# Designing a minibinder against an Oligella isochorismatase

A single glutamate stands out on one face of the isochorismatase from Oligella. It is the only acidic side chain in a largely helical patch that also holds methionines, leucines, a phenylalanine and several small polar residues. This patch is our target site, and the binder is a helical protein of 93 residues.

Target sequence: MQEELINIVAKALEIAPEEIAVEDNLMVVGLHSLALMTITEQIAQRYNRPVSFAALMQNPTIQAWEQLLNS

Starting binder: DLKEFLEKAKELLEKVAKTNDIESAIPLIKFLEKLLKFEDAKEILYKILEWVEKYRKNSDIFNFVFAAAYYALYEKGEDKEEVRKEVKKFWKQ

Backbone model:
Amino acid sequence: MQEELINIVAKALEIAPEEIAVEDNLMVVGLHSLALMTITEQIAQRYNRPVSFAALMQNPTIQAWEQLLNS
Amino acid sequence: DLKEFLEKAKELLEKVAKTNDIESAIPLIKFLEKLLKFEDAKEILYKILEWVEKYRKNSDIFNFVFAAAYYALYEKGEDKEEVRKEVKKFWKQ
């Protein structure tokens, strides 16, 4: 799951997956509103469930998003 | 009552405008996600657009608010093509 999330984020930000650590604050990495909208849509599609934009913004790390999706 | 919900959104928007941080935006976005899924949300979205235009140039936080509102409408499945047009128009500015 973490590797899949990293690839989704890296593609949306147009950076290499190696630039993202699972504990990184994605806002510091460069997450912007348009990218987050794309990321939210792709996560909802891939895991076939609705995803809250606010929930992703509240703790913007790969680790937190994995925990959200596993809960 | 829709009017009471819009007044609440206005209060939260004003708080975000004052503090300009993600922490103040989270309650607003959560409130909008609920409201936009409840009824025909286009009227609410246009009111948010008016406020976001005033602050957008000086605040990335309002861009996140805007994206959250459009995503809620898009996920709902209402008039997706119109929603996509509005998103593209907004981001070209």

All structures and binding changes here come from a model's prediction of each interface, and none has been measured. Each mutant adds a few swaps to the template, meaning the best design so far. Swaps are always in the binder, and target residues are labelled as such.

At the start, the binder's helix 2 lies against target Ala54 and Met57, with binder Glu33 hydrogen bonding to target Ser52 and the backbone just beyond it. Helix 4 presents Phe64 and Tyr71 to the site, while helix 5 reaches target Leu34 and Met37.

Mutant 1. Valine in place of Ile29 and tryptophan in place of Arg84 are predicted to boost binding greatly. Arg84 has no steady contact, whereas the tryptophan lies against target Met37 and Glu41 and hydrogen bonds to target Thr38. Val29 keeps the isoleucine's partners and adds target Phe53, while binder Lys80 gains a salt bridge to target Glu41. The broad new ring is the likelier cause, though neither swap is tested alone. This becomes the template.

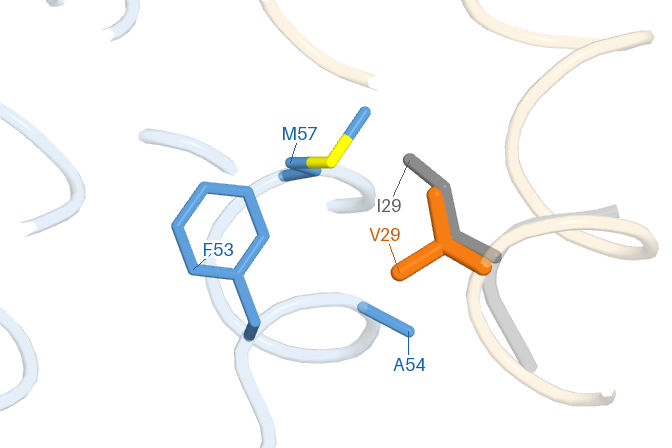
Valine in place of Ile29 beside target Phe53, Ala54 and Met57, with the old side chain gray, the new one orange and target residues blue. Throughout, dashed lines are the polar contacts of just the one model drawn; the discussion ignores those that don't recur across predictions.

Mutant 2. Glycine in place of both Asn20 and Ala68, with alanine in place of both Ile26 and Lys57, is predicted to be harmless. Ala26 still reaches target Met57 and Gln58, suggesting that this spot needs little bulk. Gly68 only grazes target Phe53, but neighboring binder Ala67 picks up that contact. Positions 20 and 57 make no lasting contact. The template stays.

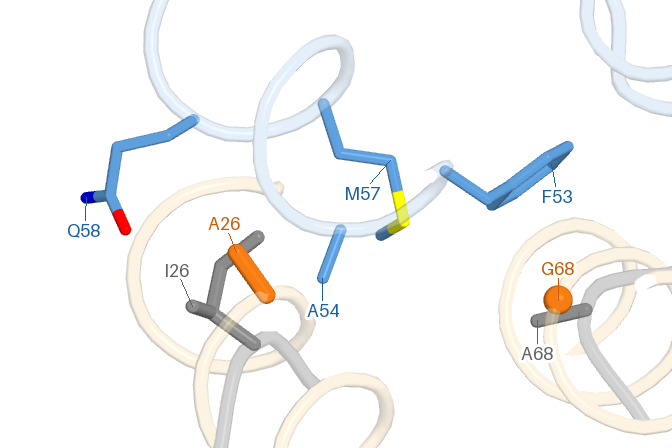
Alanine in place of Ile26 and glycine in place of Ala68, with target Phe53, Ala54, Met57 and Gln58.

Mutant 3. With leucine in place of Ile26 and isoleucine in place of Trp91, the modelled interface improves. Leu26 meets the same target residues, Met57 and Gln58. Ile91 merely brushes target Ser33 and Leu34, where the tryptophan rested on target His32 and Leu34. Binder Phe64 now reaches target Phe53, so the helices may settle a little differently, but the contacts offer no clear explanation. Both swaps enter the template.

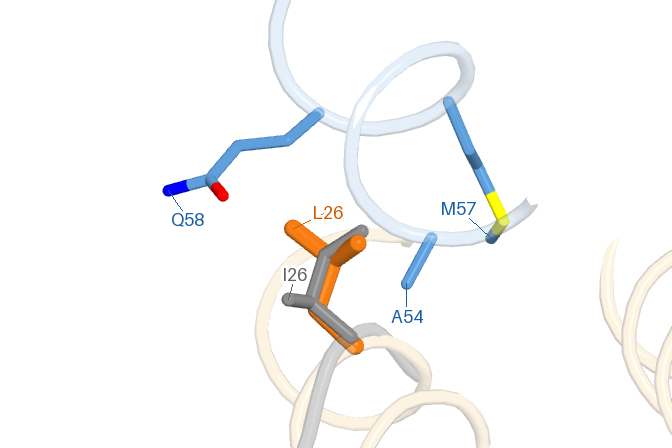
Leucine in place of Ile26, near target Ala54, Met57 and Gln58.

Mutant 4. Histidine in place of Asn63, alanine in place of Val65, methionine in place of Tyr70 and tyrosine in place of Trp84 are predicted to be very harmful together. The first three positions have little or no target contact. Tyr84 still covers target Met37, but its hydrogen bond goes to target Glu41 instead of Thr38. Binder Tyr71 also loses target Phe53 and its bond to the Glu41 backbone. The smaller ring may seat the binder less well, although the other swaps could disturb helix 4. None is kept.

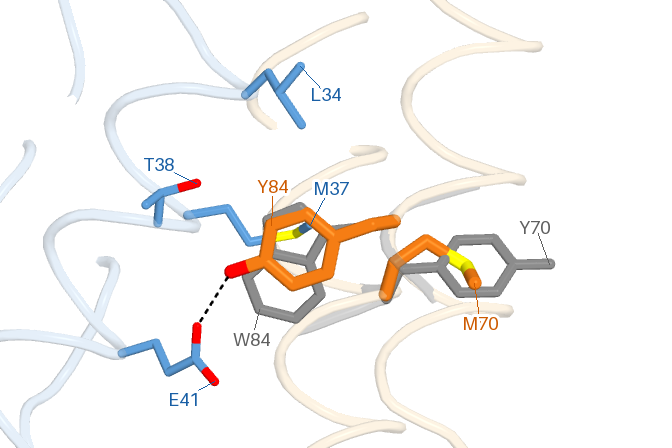
Tyrosine in place of Trp84 and methionine in place of Tyr70, with target Leu34, Met37, Thr38 and Glu41.

Mutant 5. The modelled interface deteriorates sharply with valine in place of Glu33 and methionine in place of Ala68, and the binder cannot be placed reliably. In the template, Glu33 hydrogen bonds to target Ser52 and the backbone of Phe53 and Ala54. A carboxylate suits the exposed backbone NH groups at the start of a helix, and valine cannot accept such bonds. Methionine may also crowd target Phe53. The template stands.

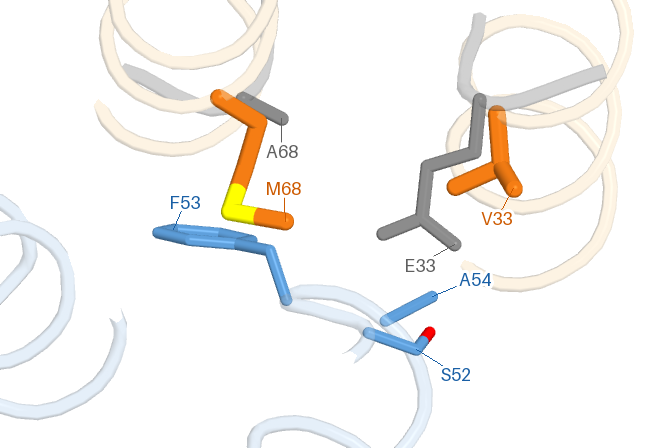
Valine in place of Glu33 and methionine in place of Ala68, laid onto the template's pose by target Ser52, Phe53 and Ala54.

Mutant 6. Alanine in place of Leu26, valine in place of Ile48, threonine in place of Asn58 and glycine in place of Ala68 are predicted to be helpful. Ala26 retains target Met57 and Gln58, Gly68 all but loses target Phe53, and the two helix 3 positions have no steady contact. Binder Tyr74 regains a hydrogen bond to target Glu41, and binder Lys80 presses against the same residue. Smaller side chains might ease the fit, but Ala26 and Gly68 bring no gain in mutant 2, so the cause is uncertain. All four carry forward.

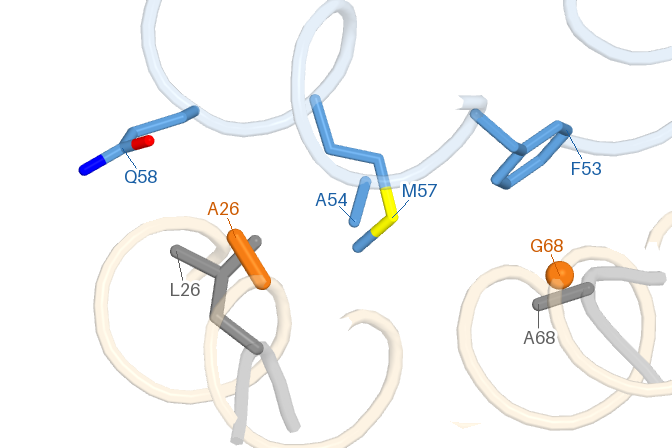
Alanine in place of Leu26 and glycine in place of Ala68, facing target Phe53, Ala54, Met57 and Gln58.

Mutant 7. Leucine in place of Glu33 and methionine in place of Phe64 are predicted to diminish binding drastically. No dependable bound arrangement emerges. Leucine cannot make the glutamate's hydrogen bonds, and flexible methionine is probably a poor substitute for a flat ring nestled among target Met27, His32, Ser33, Leu36 and Met57. Either loss could be responsible, and both swaps are dropped.

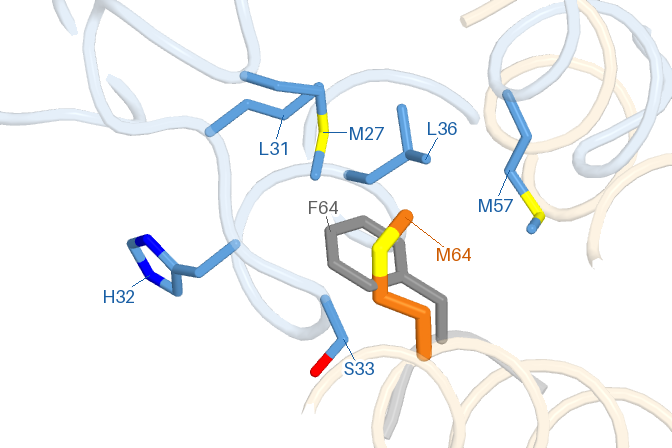
Methionine in place of Phe64, overlaid on the template's pose among target Met27, Leu31, His32, Ser33, Leu36 and Met57.

Mutant 8. Methionine in place of Tyr70 and glutamate in place of Lys88 leave predicted binding about level. Position 70 has no steady contact either way. Lys88 leans on target Leu34, which the glutamate hardly reaches, so neither that contact nor the positive charge seems essential. The template is retained.

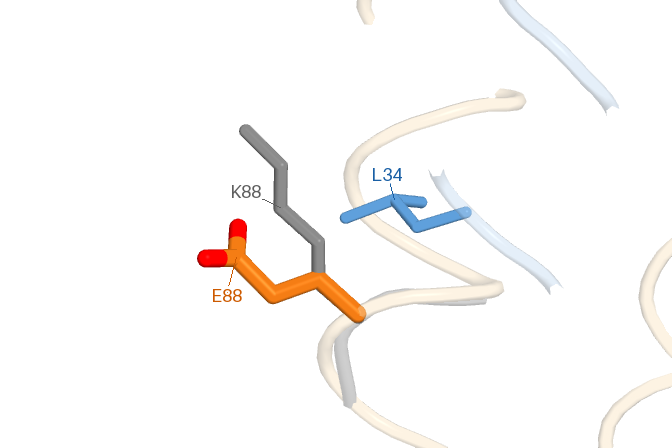
Glutamate in place of Lys88, next to target Leu34.

Mutant 9. Alanine in place of Val65, lysine in place of Glu75, glutamate in place of Lys88 and asparagine in place of Lys92 are predicted to be harmful. Glu75 only skims target Val51, while Lys75 forms a salt bridge with target Glu41. Position 88 still meets target Leu34, and the other two make no stable contact. The contacts do not explain the decline. Losing Val65, as in mutant 4, might loosen the binder's own packing. The swaps are discarded.

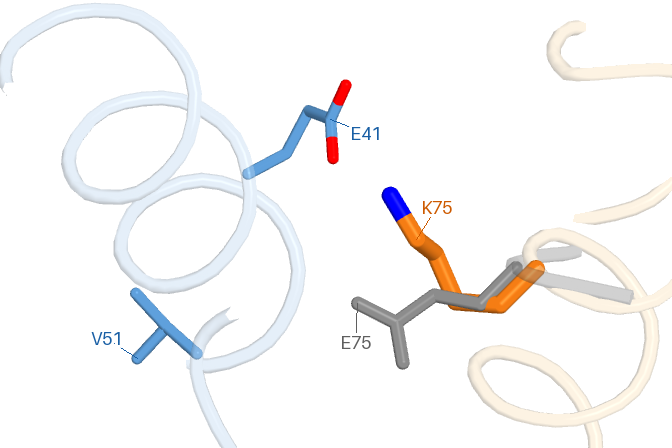
Lysine in place of Glu75, with target Glu41 and Val51.

Mutant 10. Given valine in place of Phe64, lysine in place of Tyr71, and phenylalanine in place of both Tyr74 and Lys88, the modelled interface deteriorates severely. The binder's position becomes uncertain. Gone are the Phe64 ring, the Tyr71 ring that spans target Met37, Thr40, Glu41 and Phe53, and the Tyr74 hydroxyl that bonds to target Glu41. With so much removed, no single swap can be blamed. The template holds.

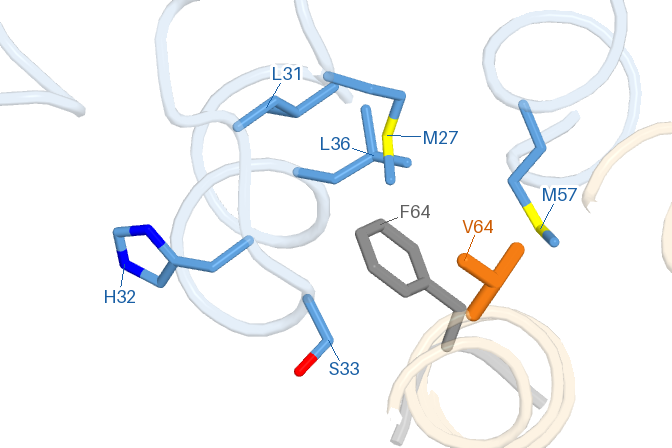
Valine in place of Phe64, superimposed on the template's pose with target Met27, Leu31, His32, Ser33, Leu36 and Met57.

Mutant 11. Leucine in place of Tyr71 and serine in place of Lys88 are predicted to be very harmful. Leucine keeps target Met37 and Phe53 but loses Thr40 and Glu41, including the backbone hydrogen bond. Binder Tyr74 lets go of target Glu41 too, and Ser88 falls away from target Leu34. Since position 88 tolerates a weakened contact in mutant 8, the missing tyrosine is the stronger suspect. Neither swap survives.

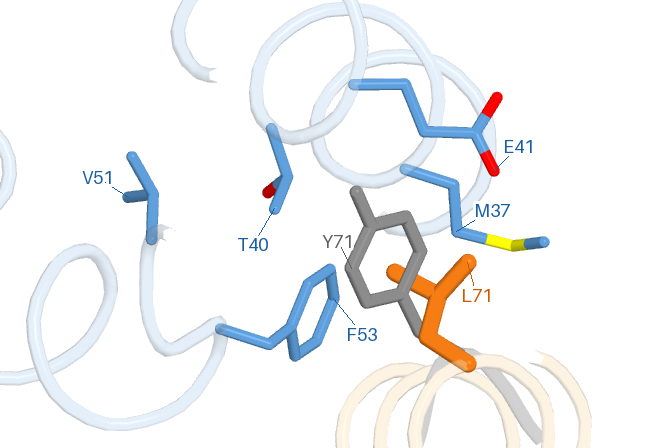
Leucine in place of Tyr71, with target Met37, Thr40, Glu41, Val51 and Phe53.

Mutant 12. Tyrosine in place of Phe64, valine in place of Ala67, alanine in place of Gly68 and glutamine in place of Glu75 are predicted to diminish binding greatly. Positions 64, 67 and 68 all gain contact with target Phe53, while position 75 stays marginal. Binder Tyr71, however, loses both that ring and its bond to the target Glu41 backbone. The added bulk may displace Tyr71, and the new hydroxyl at 64 may sit poorly in mostly nonpolar surroundings. The template is unchanged.

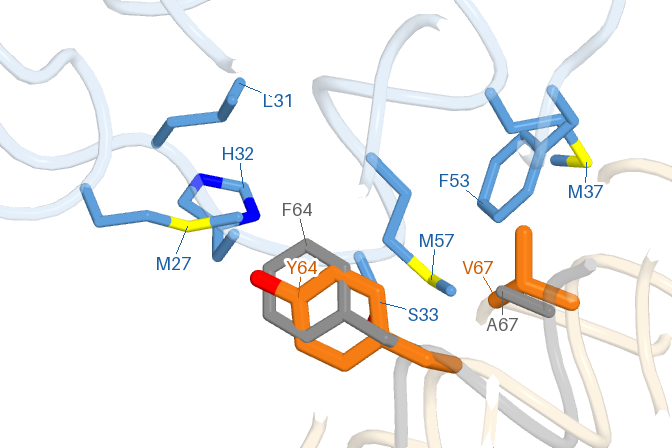
Tyrosine in place of Phe64 and valine in place of Ala67, with target Met27, Leu31, His32, Ser33, Met37, Phe53 and Met57.

Mutant 13. Predicted binding hardly moves with glutamate in place of Pro27 and histidine in place of Asn63. Binder position 27 has no steady contact, and histidine, like asparagine, only grazes target Ser33. Both apparently lie outside the working interface, and neither swap is adopted.

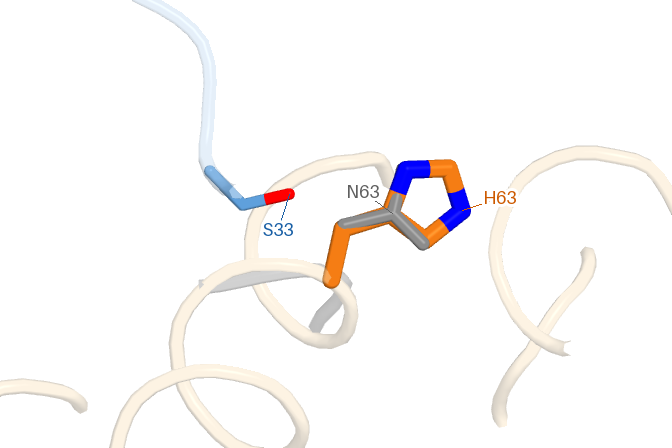
Histidine in place of Asn63, near target Ser33.

Mutant 14. Valine in place of Ile22, phenylalanine in place of Tyr71, leucine in place of Glu75 and glutamine in place of Lys80 are predicted to be highly harmful. The model settles on no trustworthy complex. Phe71 lacks the hydroxyl that bonds to the target Glu41 backbone, and Gln80 lacks the charge for a salt bridge to its side chain. Valine also shortens a residue that rests on target Met27 and Met57. These losses may add up, and the mutant is set aside.

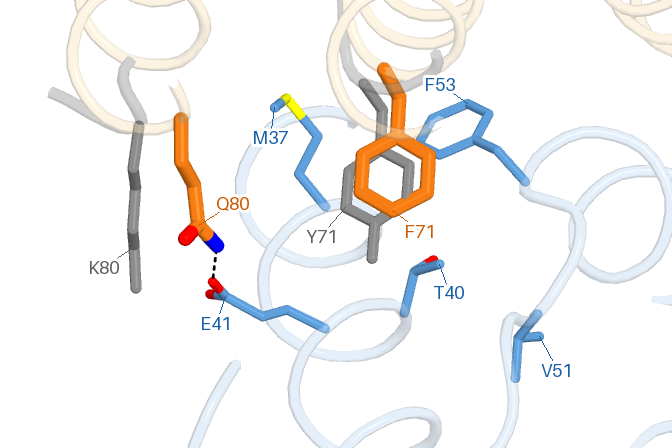
Phenylalanine in place of Tyr71 and glutamine in place of Lys80, laid over the template's pose with target Met37, Thr40, Glu41, Val51 and Phe53.

Mutant 15. Aspartate in place of Ser24 and asparagine in place of Lys92 are predicted to be harmless. Neither position holds a contact before or after, which fits the flat result and suggests that Asn92 is not the problem in mutant 9. The template remains.

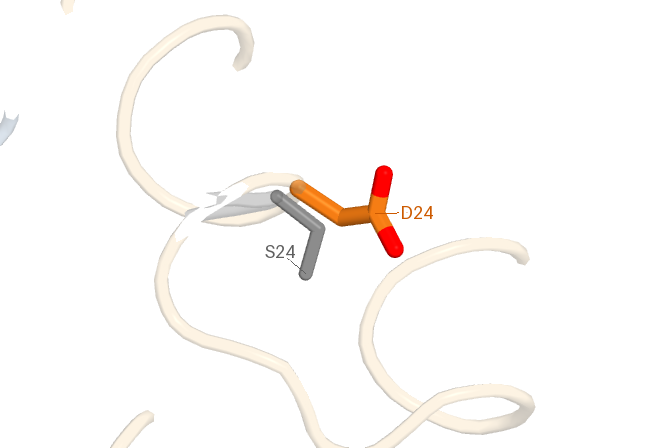
Aspartate in place of Ser24, with no target residue close enough to be drawn.

Mutant 16. Under proline in place of Ala26, isoleucine in place of Glu33, tyrosine in place of Phe64 and aspartate in place of Tyr71, the modelled interface deteriorates badly. No convincing placement is found. Isoleucine cannot bond to target Ser52, aspartate trades a broad ring for a negative charge near target Glu41, and proline may distort helix 2. Tyr64 repeats a suspect swap from mutant 12. None carries forward.

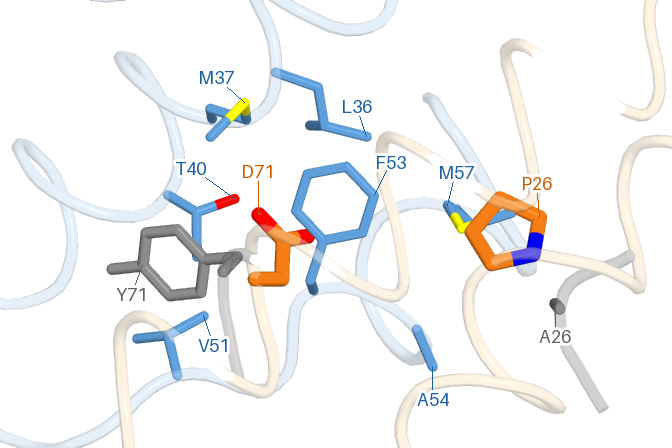
Aspartate in place of Tyr71 and proline in place of Ala26, set onto the template's pose with target Leu36, Met37, Thr40, Val51, Phe53, Ala54 and Met57.

The best design overall is mutant 6, which is predicted to bind far better than the start and has a confidently modelled interface. It differs from the start at Ala26, Val29, Val48, Thr58, Gly68, Trp84 and Ile91.

Final binder: DLKEFLEKAKELLEKVAKTNDIESAAPLVKFLEKLLKFEDAKEILYKVLEWVEKYRKTSDIFNFVFAGAYYALYEKGEDKEEVWKEVKKFIKQ

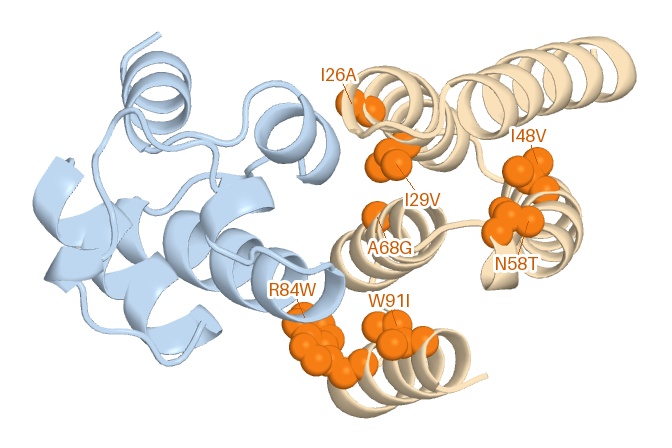
The final complex, with the target pale blue, the binder pale orange and side chains that differ from the start as orange spheres.

For this target, the predictions favor three binder anchors: a glutamate at 33 bonding to target Ser52 and the adjoining backbone, a phenylalanine at 64 among target Met27, Leu36 and Met57, and a tyrosine at 71 reaching from target Phe53 to the Glu41 backbone. Every mutant that alters one fares far worse, though always alongside other swaps.

Around these, the predictions favor tryptophan at 84 over target Met37, with binder Tyr74 and Lys80 as partners for target Glu41. Modest nonpolar side chains at binder positions 22, 26 and 29 cover target Met57, and those at 87 and 91 meet target Leu34. Positions 67 and 68 seem best kept small.

The changes to avoid are nonpolar residues at 33, loss of the ring at 64, loss of the ring or hydroxyl at 71, and crowding around target Phe53. An extra contact, even a salt bridge, does not by itself mean better predicted binding.